# Substitutions in a nanobody against a RuvB winged helix domain

The target is a bacterial RuvB C-terminal winged helix domain-containing protein: MRRCGGDGTITLETARDALEMIQVDSMGLDHIDHKMLDSIIRNFRGGPVGLETIAATIGEESQTIEDVYEPYLLQIGFLQRTPRGRMVTEQAYRHMGIPYPKKQD

The starting nanobody, numbered sequentially rather than by an antibody scheme: QVQLQESGGGLVQAGGSLRLSCAGSGRSLSLSQVAWFRQAPGKEREFVSSIWWEDGDPVYRDSVKGRFTIARDNAANAVYLQMNSLKPEDTAVYYCAAEGVEDSKLYWGQGTQVTVSS

A model of the two together, with the target as the first chain:
Amino acid sequence: MRRCGGDGTITLETARDALEMIQVDSMGLDHIDHKMLDSIIRNFRGGPVGLETIAATIGEESQTIEDVYEPYLLQIGFLQRTPRGRMVTEQAYRHMGIPYPKKQD
Amino acid sequence: QVQLQESGGGLVQAGGSLRLSCAGSGRSLSLSQVAWFRQAPGKEREFVSSIWWEDGDPVYRDSVKGRFTIARDNAANAVYLQMNSLKPEDTAVYYCAAEGVEDSKLYWGQGTQVTVSS
């Protein structure tokens, strides 16, 4: 199987990749996005947490997180960069269905 | 660069306790977090606990809450993980890792073996 490139040929691997892209939620988040947000919320109380620490926790390369996933999460306001690291926003908690802590830890 | 050294591992019977220590040395960097991870043979590395350096705010994975306590000692430039009520499932190599604020790098120790026998 080969990837479908500029030649217009559809391979099984290219079709599988496209199906994984289609399997996203209402905001366009895939399973890695969910794993990332869920981990920051549950393991780091929503942040702040550093990029390398996130990468180590979820088992992804930090370059992939920074280049592929983080830009969209920042753009839609689910993630913030602060001087102390990344933080998940109330909007993201709401989307994930997790109660947002208002004035604690 | 920051150098980290773990100590305090060993062999202990189930229900026992160990205290792990992660001491930093080398040039001084501002740290954001210090975390403990563990890896058992044939398994992926998993998060155990972390502490935010500035305010000492601890976080724990659910399976260790109430049994493990993480604390920092700014004067000793060290972090401790007190592990109580140990279970065979806690058997692993424990690594400390510290993330620098300025360089965003994660610095790892060499690991210390914890073995909990039934």

All structures and effects described here are computed predictions, and none is confirmed by experiment.

## Step 1: S28G/Q33A

Both positions lie in the binder's CDR1. S28 makes no lasting contact, while Q33 rests against target V49.

The double variant is a better predicted binder and becomes the parent sequence. Neither new residue holds a contact, but the pose shifts. Binder A35 and W52 gain contact with target F44 as V59 loses it, and binder S50 hydrogen-bonds to the target's N43 backbone. Binder W52 and D55 leave target R84. A smaller residue at 33 may permit this reseating, although neither substitution can be credited alone.

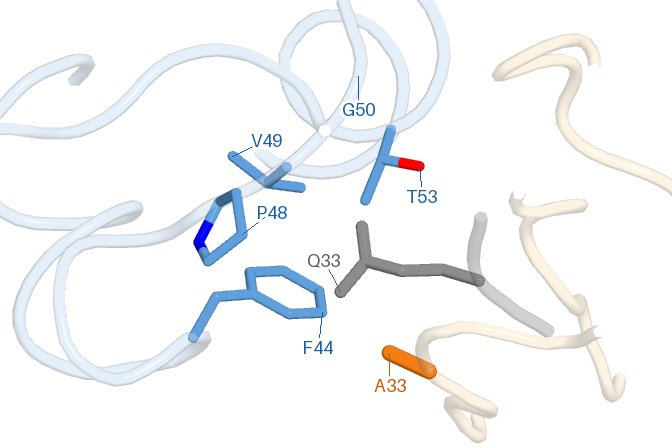
Q33A near target F44, V49 and T53, with the old side chain gray, the new one orange and target residues blue. Dashes in these pictures mark polar contacts in a single prediction; the text counts only contacts that most of the models share.

## Step 2: E54D

In CDR2, binder E54 only grazes target R84.

Shortening it is predicted to be harmful. D54 keeps the charge and brushes target R45 instead. Glutamate's reach may matter near these arginines, but such faint contacts do not settle the cause.

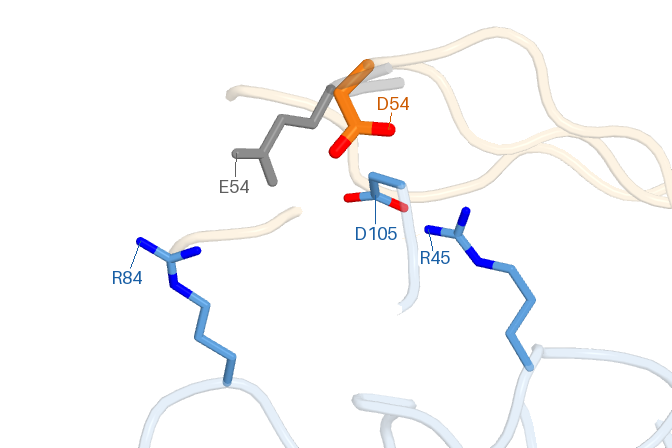
E54D with target R45 and R84.

## Step 3: W52N

The binder's CDR2 tryptophan lies across target F44 and the loop residues R45, G47 and P48.

This substitution is predicted to be strongly deleterious. N52 holds no contact, and the binder also loses A35's contact with F44 and D55's salt bridge to R45. A new salt bridge from binder E54 to target R84 and a backbone hydrogen bond from binder P58 to R45 do not compensate. A small amide probably cannot replace the broad indole surface.

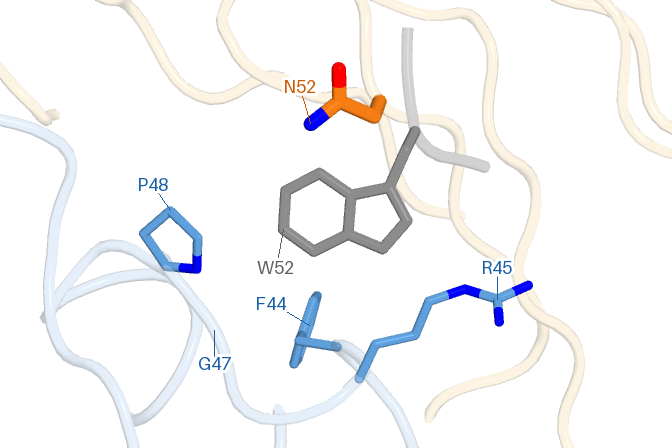
W52N with target F44, R45, G47 and P48.

## Step 4: L106H

Binder L106, in CDR3, leans on the target's helical E52 and also forms a backbone hydrogen bond with it.

The variant is a far poorer predicted binder. It cannot be placed reliably, so its contacts are unknown. A flat, polar ring may fit badly where leucine's aliphatic branch sits.

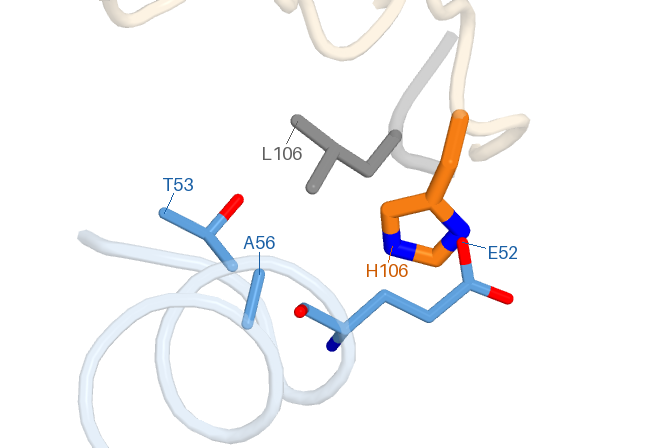
L106H overlaid on the parent's pose, with target E52, T53 and A56.

## Step 5: L106I

The same leucine, resting on target E52, is exchanged for its isomer.

Isoleucine is predicted to be very harmful. It retains both interactions with E52 and adds contact with target T53, while the binder's own framework R45 reaches target A56. These contacts do not explain the loss. Branching nearer the backbone may disturb CDR3, which suggests that hydrophobicity alone is insufficient.

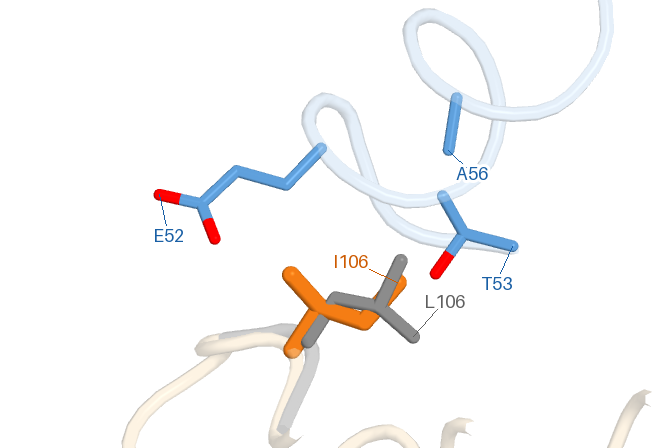
L106I with target E52, T53 and A56.

## Step 6: P58A

In the parent sequence, the CDR2 proline has no persistent contact with the target.

Alanine is predicted to be beneficial and is carried forward. It makes no contact either, and neighboring D57 stops lying against target R45 while keeping its salt bridge. The gain is not evident from the contacts, though removing the proline ring may let the backbone relax.

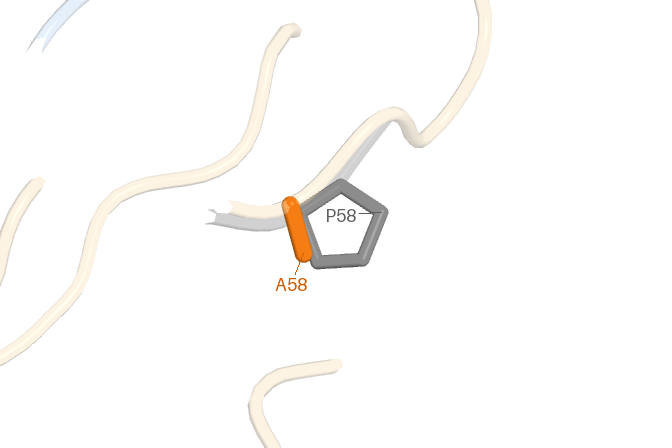
P58A, with no target residue near enough to draw.

## Step 7: S104N

Binder S104, in CDR3, lightly brushes target G50 and R84.

The substitution is predicted to be neutral, and serine stays. N104 hydrogen-bonds to the R84 backbone, but a peripheral bond probably gains little over one to water.

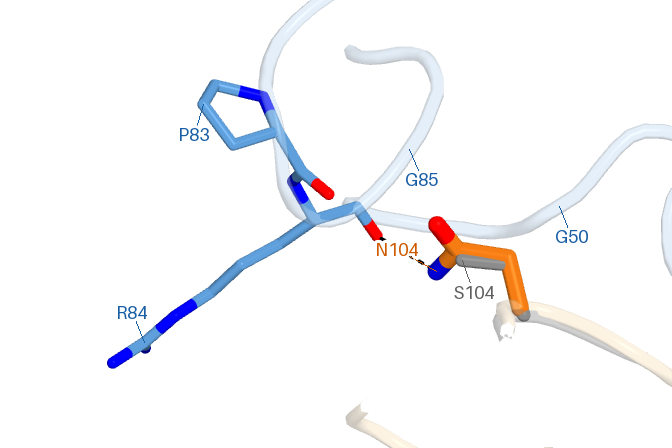
S104N with target G50, P83, R84 and G85.

## Step 8: D55E/E99Y

Binder D55, in CDR2, forms a salt bridge with target R45. Binder E99, in CDR3, lies against target V49 and hydrogen-bonds to T53 and the G50 backbone.

Together the substitutions are predicted to be strongly deleterious, and no dependable pose emerges. Tyrosine may disrupt the hydrogen bonds, or the longer acid may misalign the salt bridge, but the two effects cannot be separated.

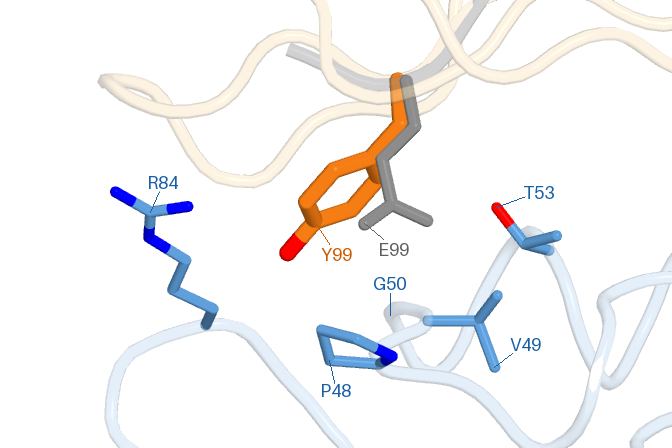
E99Y overlaid on the parent's pose, with target V49, G50 and T53.

## Step 9: E99I

Here E99 changes alone, at its site against target V49, G50 and T53.

The result is a much poorer predicted binder. I99 touches target F44 but makes neither hydrogen bond. Binder S50 loses contact with F44, and S104 gains a bond to the target's R84 backbone. Nonpolar contact seems a poor substitute for a carboxylate that accepts hydrogen bonds near the start of a target helix.

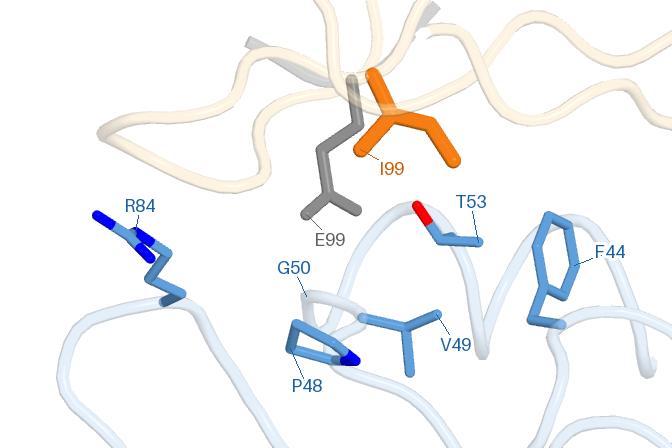
E99I with target F44, V49, G50 and T53.

## Step 10: W52N

This substitution recurs in the parent sequence that now carries A58, where W52 still covers target F44, R45, G47 and P48.

Again it is predicted to be very harmful. N52 makes no stable contact and binder D55 loses its salt bridge, although binder D57, A58 and V59 gain contacts with target R45. Rearranging CDR2 apparently cannot make up for the missing ring.

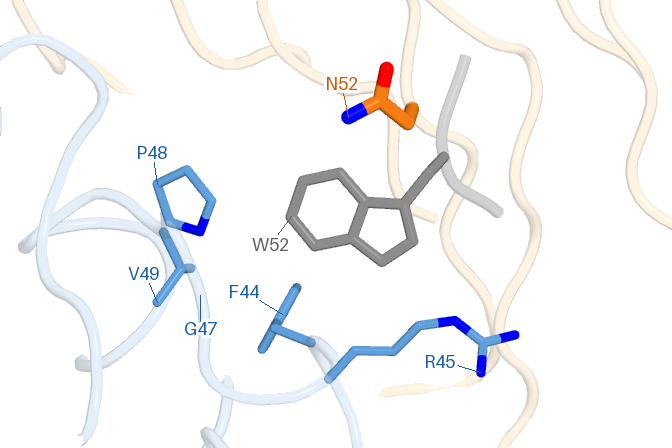
W52N with target F44, R45, G47, P48 and V49.

## Step 11: W52D

An acid now replaces the tryptophan that spans target F44 and the adjoining loop.

Aspartate is predicted to be severely deleterious. It merely skims target R84. Binder A35 loses target F44 and E99 loses V49, while D57 gains contact with R45. As with asparagine, the likely problem is lost aromatic surface, which a negative charge does not replace even near arginines.

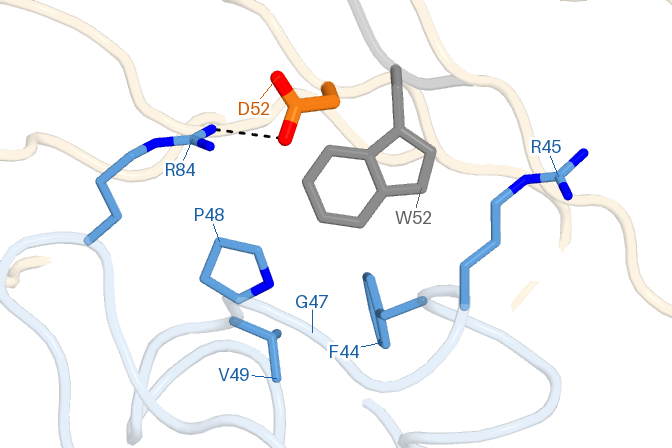
W52D with target F44, R45, P48 and R84.

## Step 12: D57S

Binder D57, in CDR2, is salt-bridged to target R45.

Serine gives a poorer predicted binder. It still hydrogen-bonds to R45, so the loss probably reflects the value of pairing charges with this arginine.

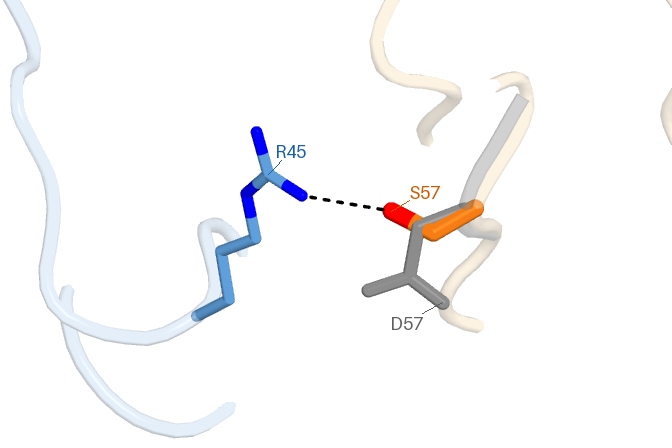
D57S with target R45.

## Step 13: L106N

A polar amide replaces the binder leucine that lies against target E52.

The change is predicted to be highly harmful, and the pose becomes uncertain. Asparagine branches at the same carbon as leucine, so a similar outline without the nonpolar surface appears inadequate.

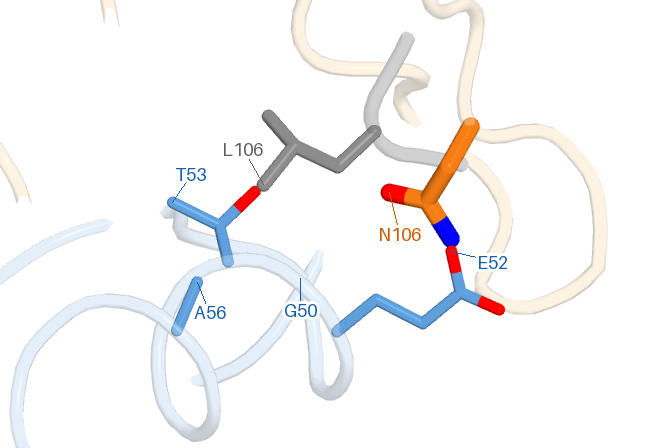
L106N with target G50, E52, T53 and A56.

## Step 14: E99R

This substitution reverses the charge of the binder residue that touches target V49 and hydrogen-bonds to G50 and T53.

Arginine is predicted to be strongly deleterious and leaves no trustworthy pose. Like isoleucine, it cannot accept hydrogen bonds through its side chain, and its length and charge may add to the mismatch.

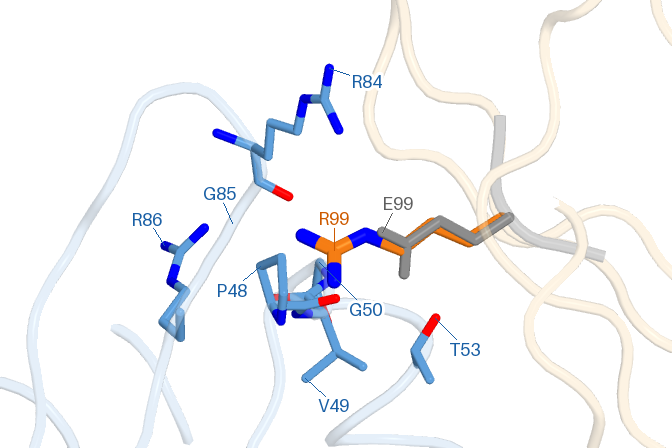
E99R overlaid on the parent's pose, with target V49, G50, T53 and R84.

## Step 15: V59L

Binder V59, in CDR2, rests against the target's helical N43.

Leucine is predicted to be helpful and joins the parent sequence. It touches both N43 and R45, and binder D57 again lies along target R45. The extra carbon probably lets it reach the aliphatic stem of the arginine, complementing the acids at the charged tip.

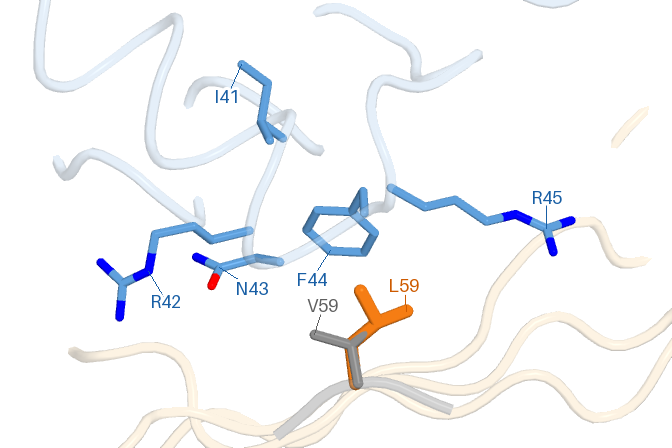
V59L with target N43, F44 and R45.

## Step 16: L106T

Binder L106 still contacts target E52 and shares a backbone hydrogen bond with it.

With threonine, the design is a far poorer predicted binder. T106 touches E52 and hydrogen-bonds to target T53, but the backbone bond is gone. Each replacement tried here is polar, branched next to the backbone, or both, suggesting that leucine's shape and hydrophobicity both matter.

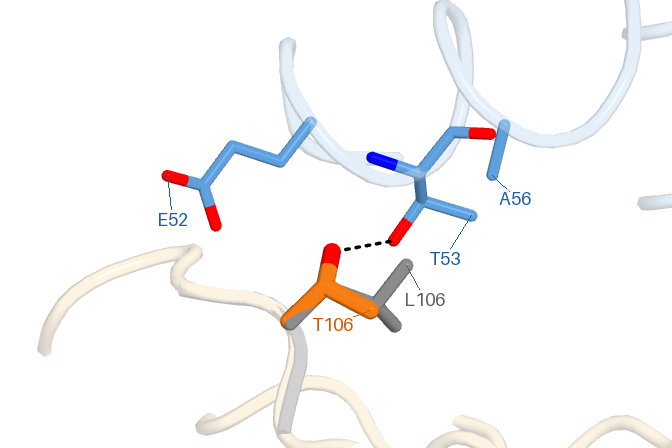
L106T with target E52, T53 and A56.

## Step 17: S104L

A larger, nonpolar residue replaces the binder serine that skirts target G50 and R84.

Leucine is predicted to be harmless but brings no gain, so serine remains. L104 settles against target R84 and G85. As with asparagine, added contact at this edge seems to count for little.

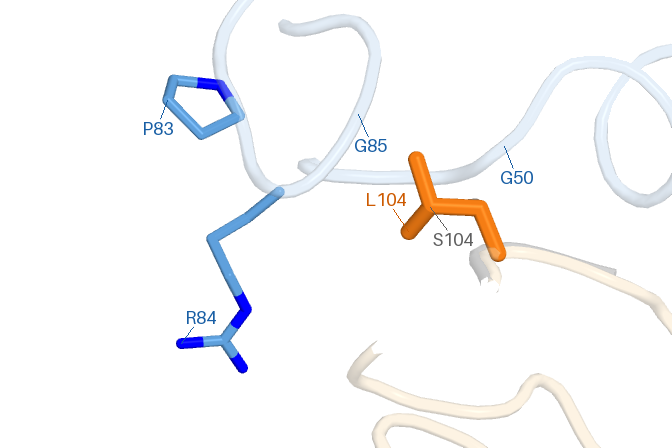
S104L with target G50, P83, R84 and G85.

## The resulting design

The best design, from step 15, carries S28G/Q33A/P58A/V59L and is a far better predicted binder than the start, with a confidently modelled interface.

Its sequence is: QVQLQESGGGLVQAGGSLRLSCAGSGRGLSLSAVAWFRQAPGKEREFVSSIWWEDGDALYRDSVKGRFTIARDNAANAVYLQMNSLKPEDTAVYYCAAEGVEDSKLYWGQGTQVTVSS

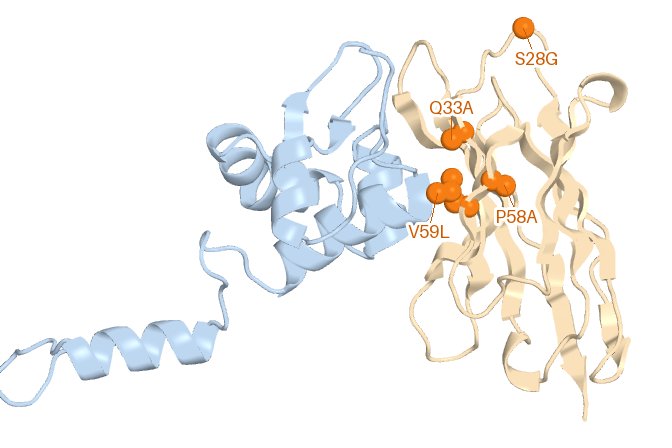
The final complex, with the target pale blue, the binder pale orange and the substituted side chains as orange spheres.

## What the target wants from a binder

The predictions favor a large aromatic side chain at binder position 52, covering target F44 and the loop through V49. Binder A33, A35, F47 and S50 also surround F44. Target R45 is best met by acids, here E54, D55 and D57, with L59 alongside. In the framework, binder D62 pairs with target R42, F37 contacts A56 and T57, and W108 contacts A56, although these positions are untested.

In CDR3, the predictions favor glutamate at 99, bonded to target G50 and T53, and leucine at 106, against target E52. Alanine is preferred to proline at 58, while 104 tolerates both polar and nonpolar replacements.

They disfavor small polar residues at 52, a shorter acid at 54, loss of charge at 57, a nonpolar or basic residue at 99, and every alternative tried at 106, even isoleucine.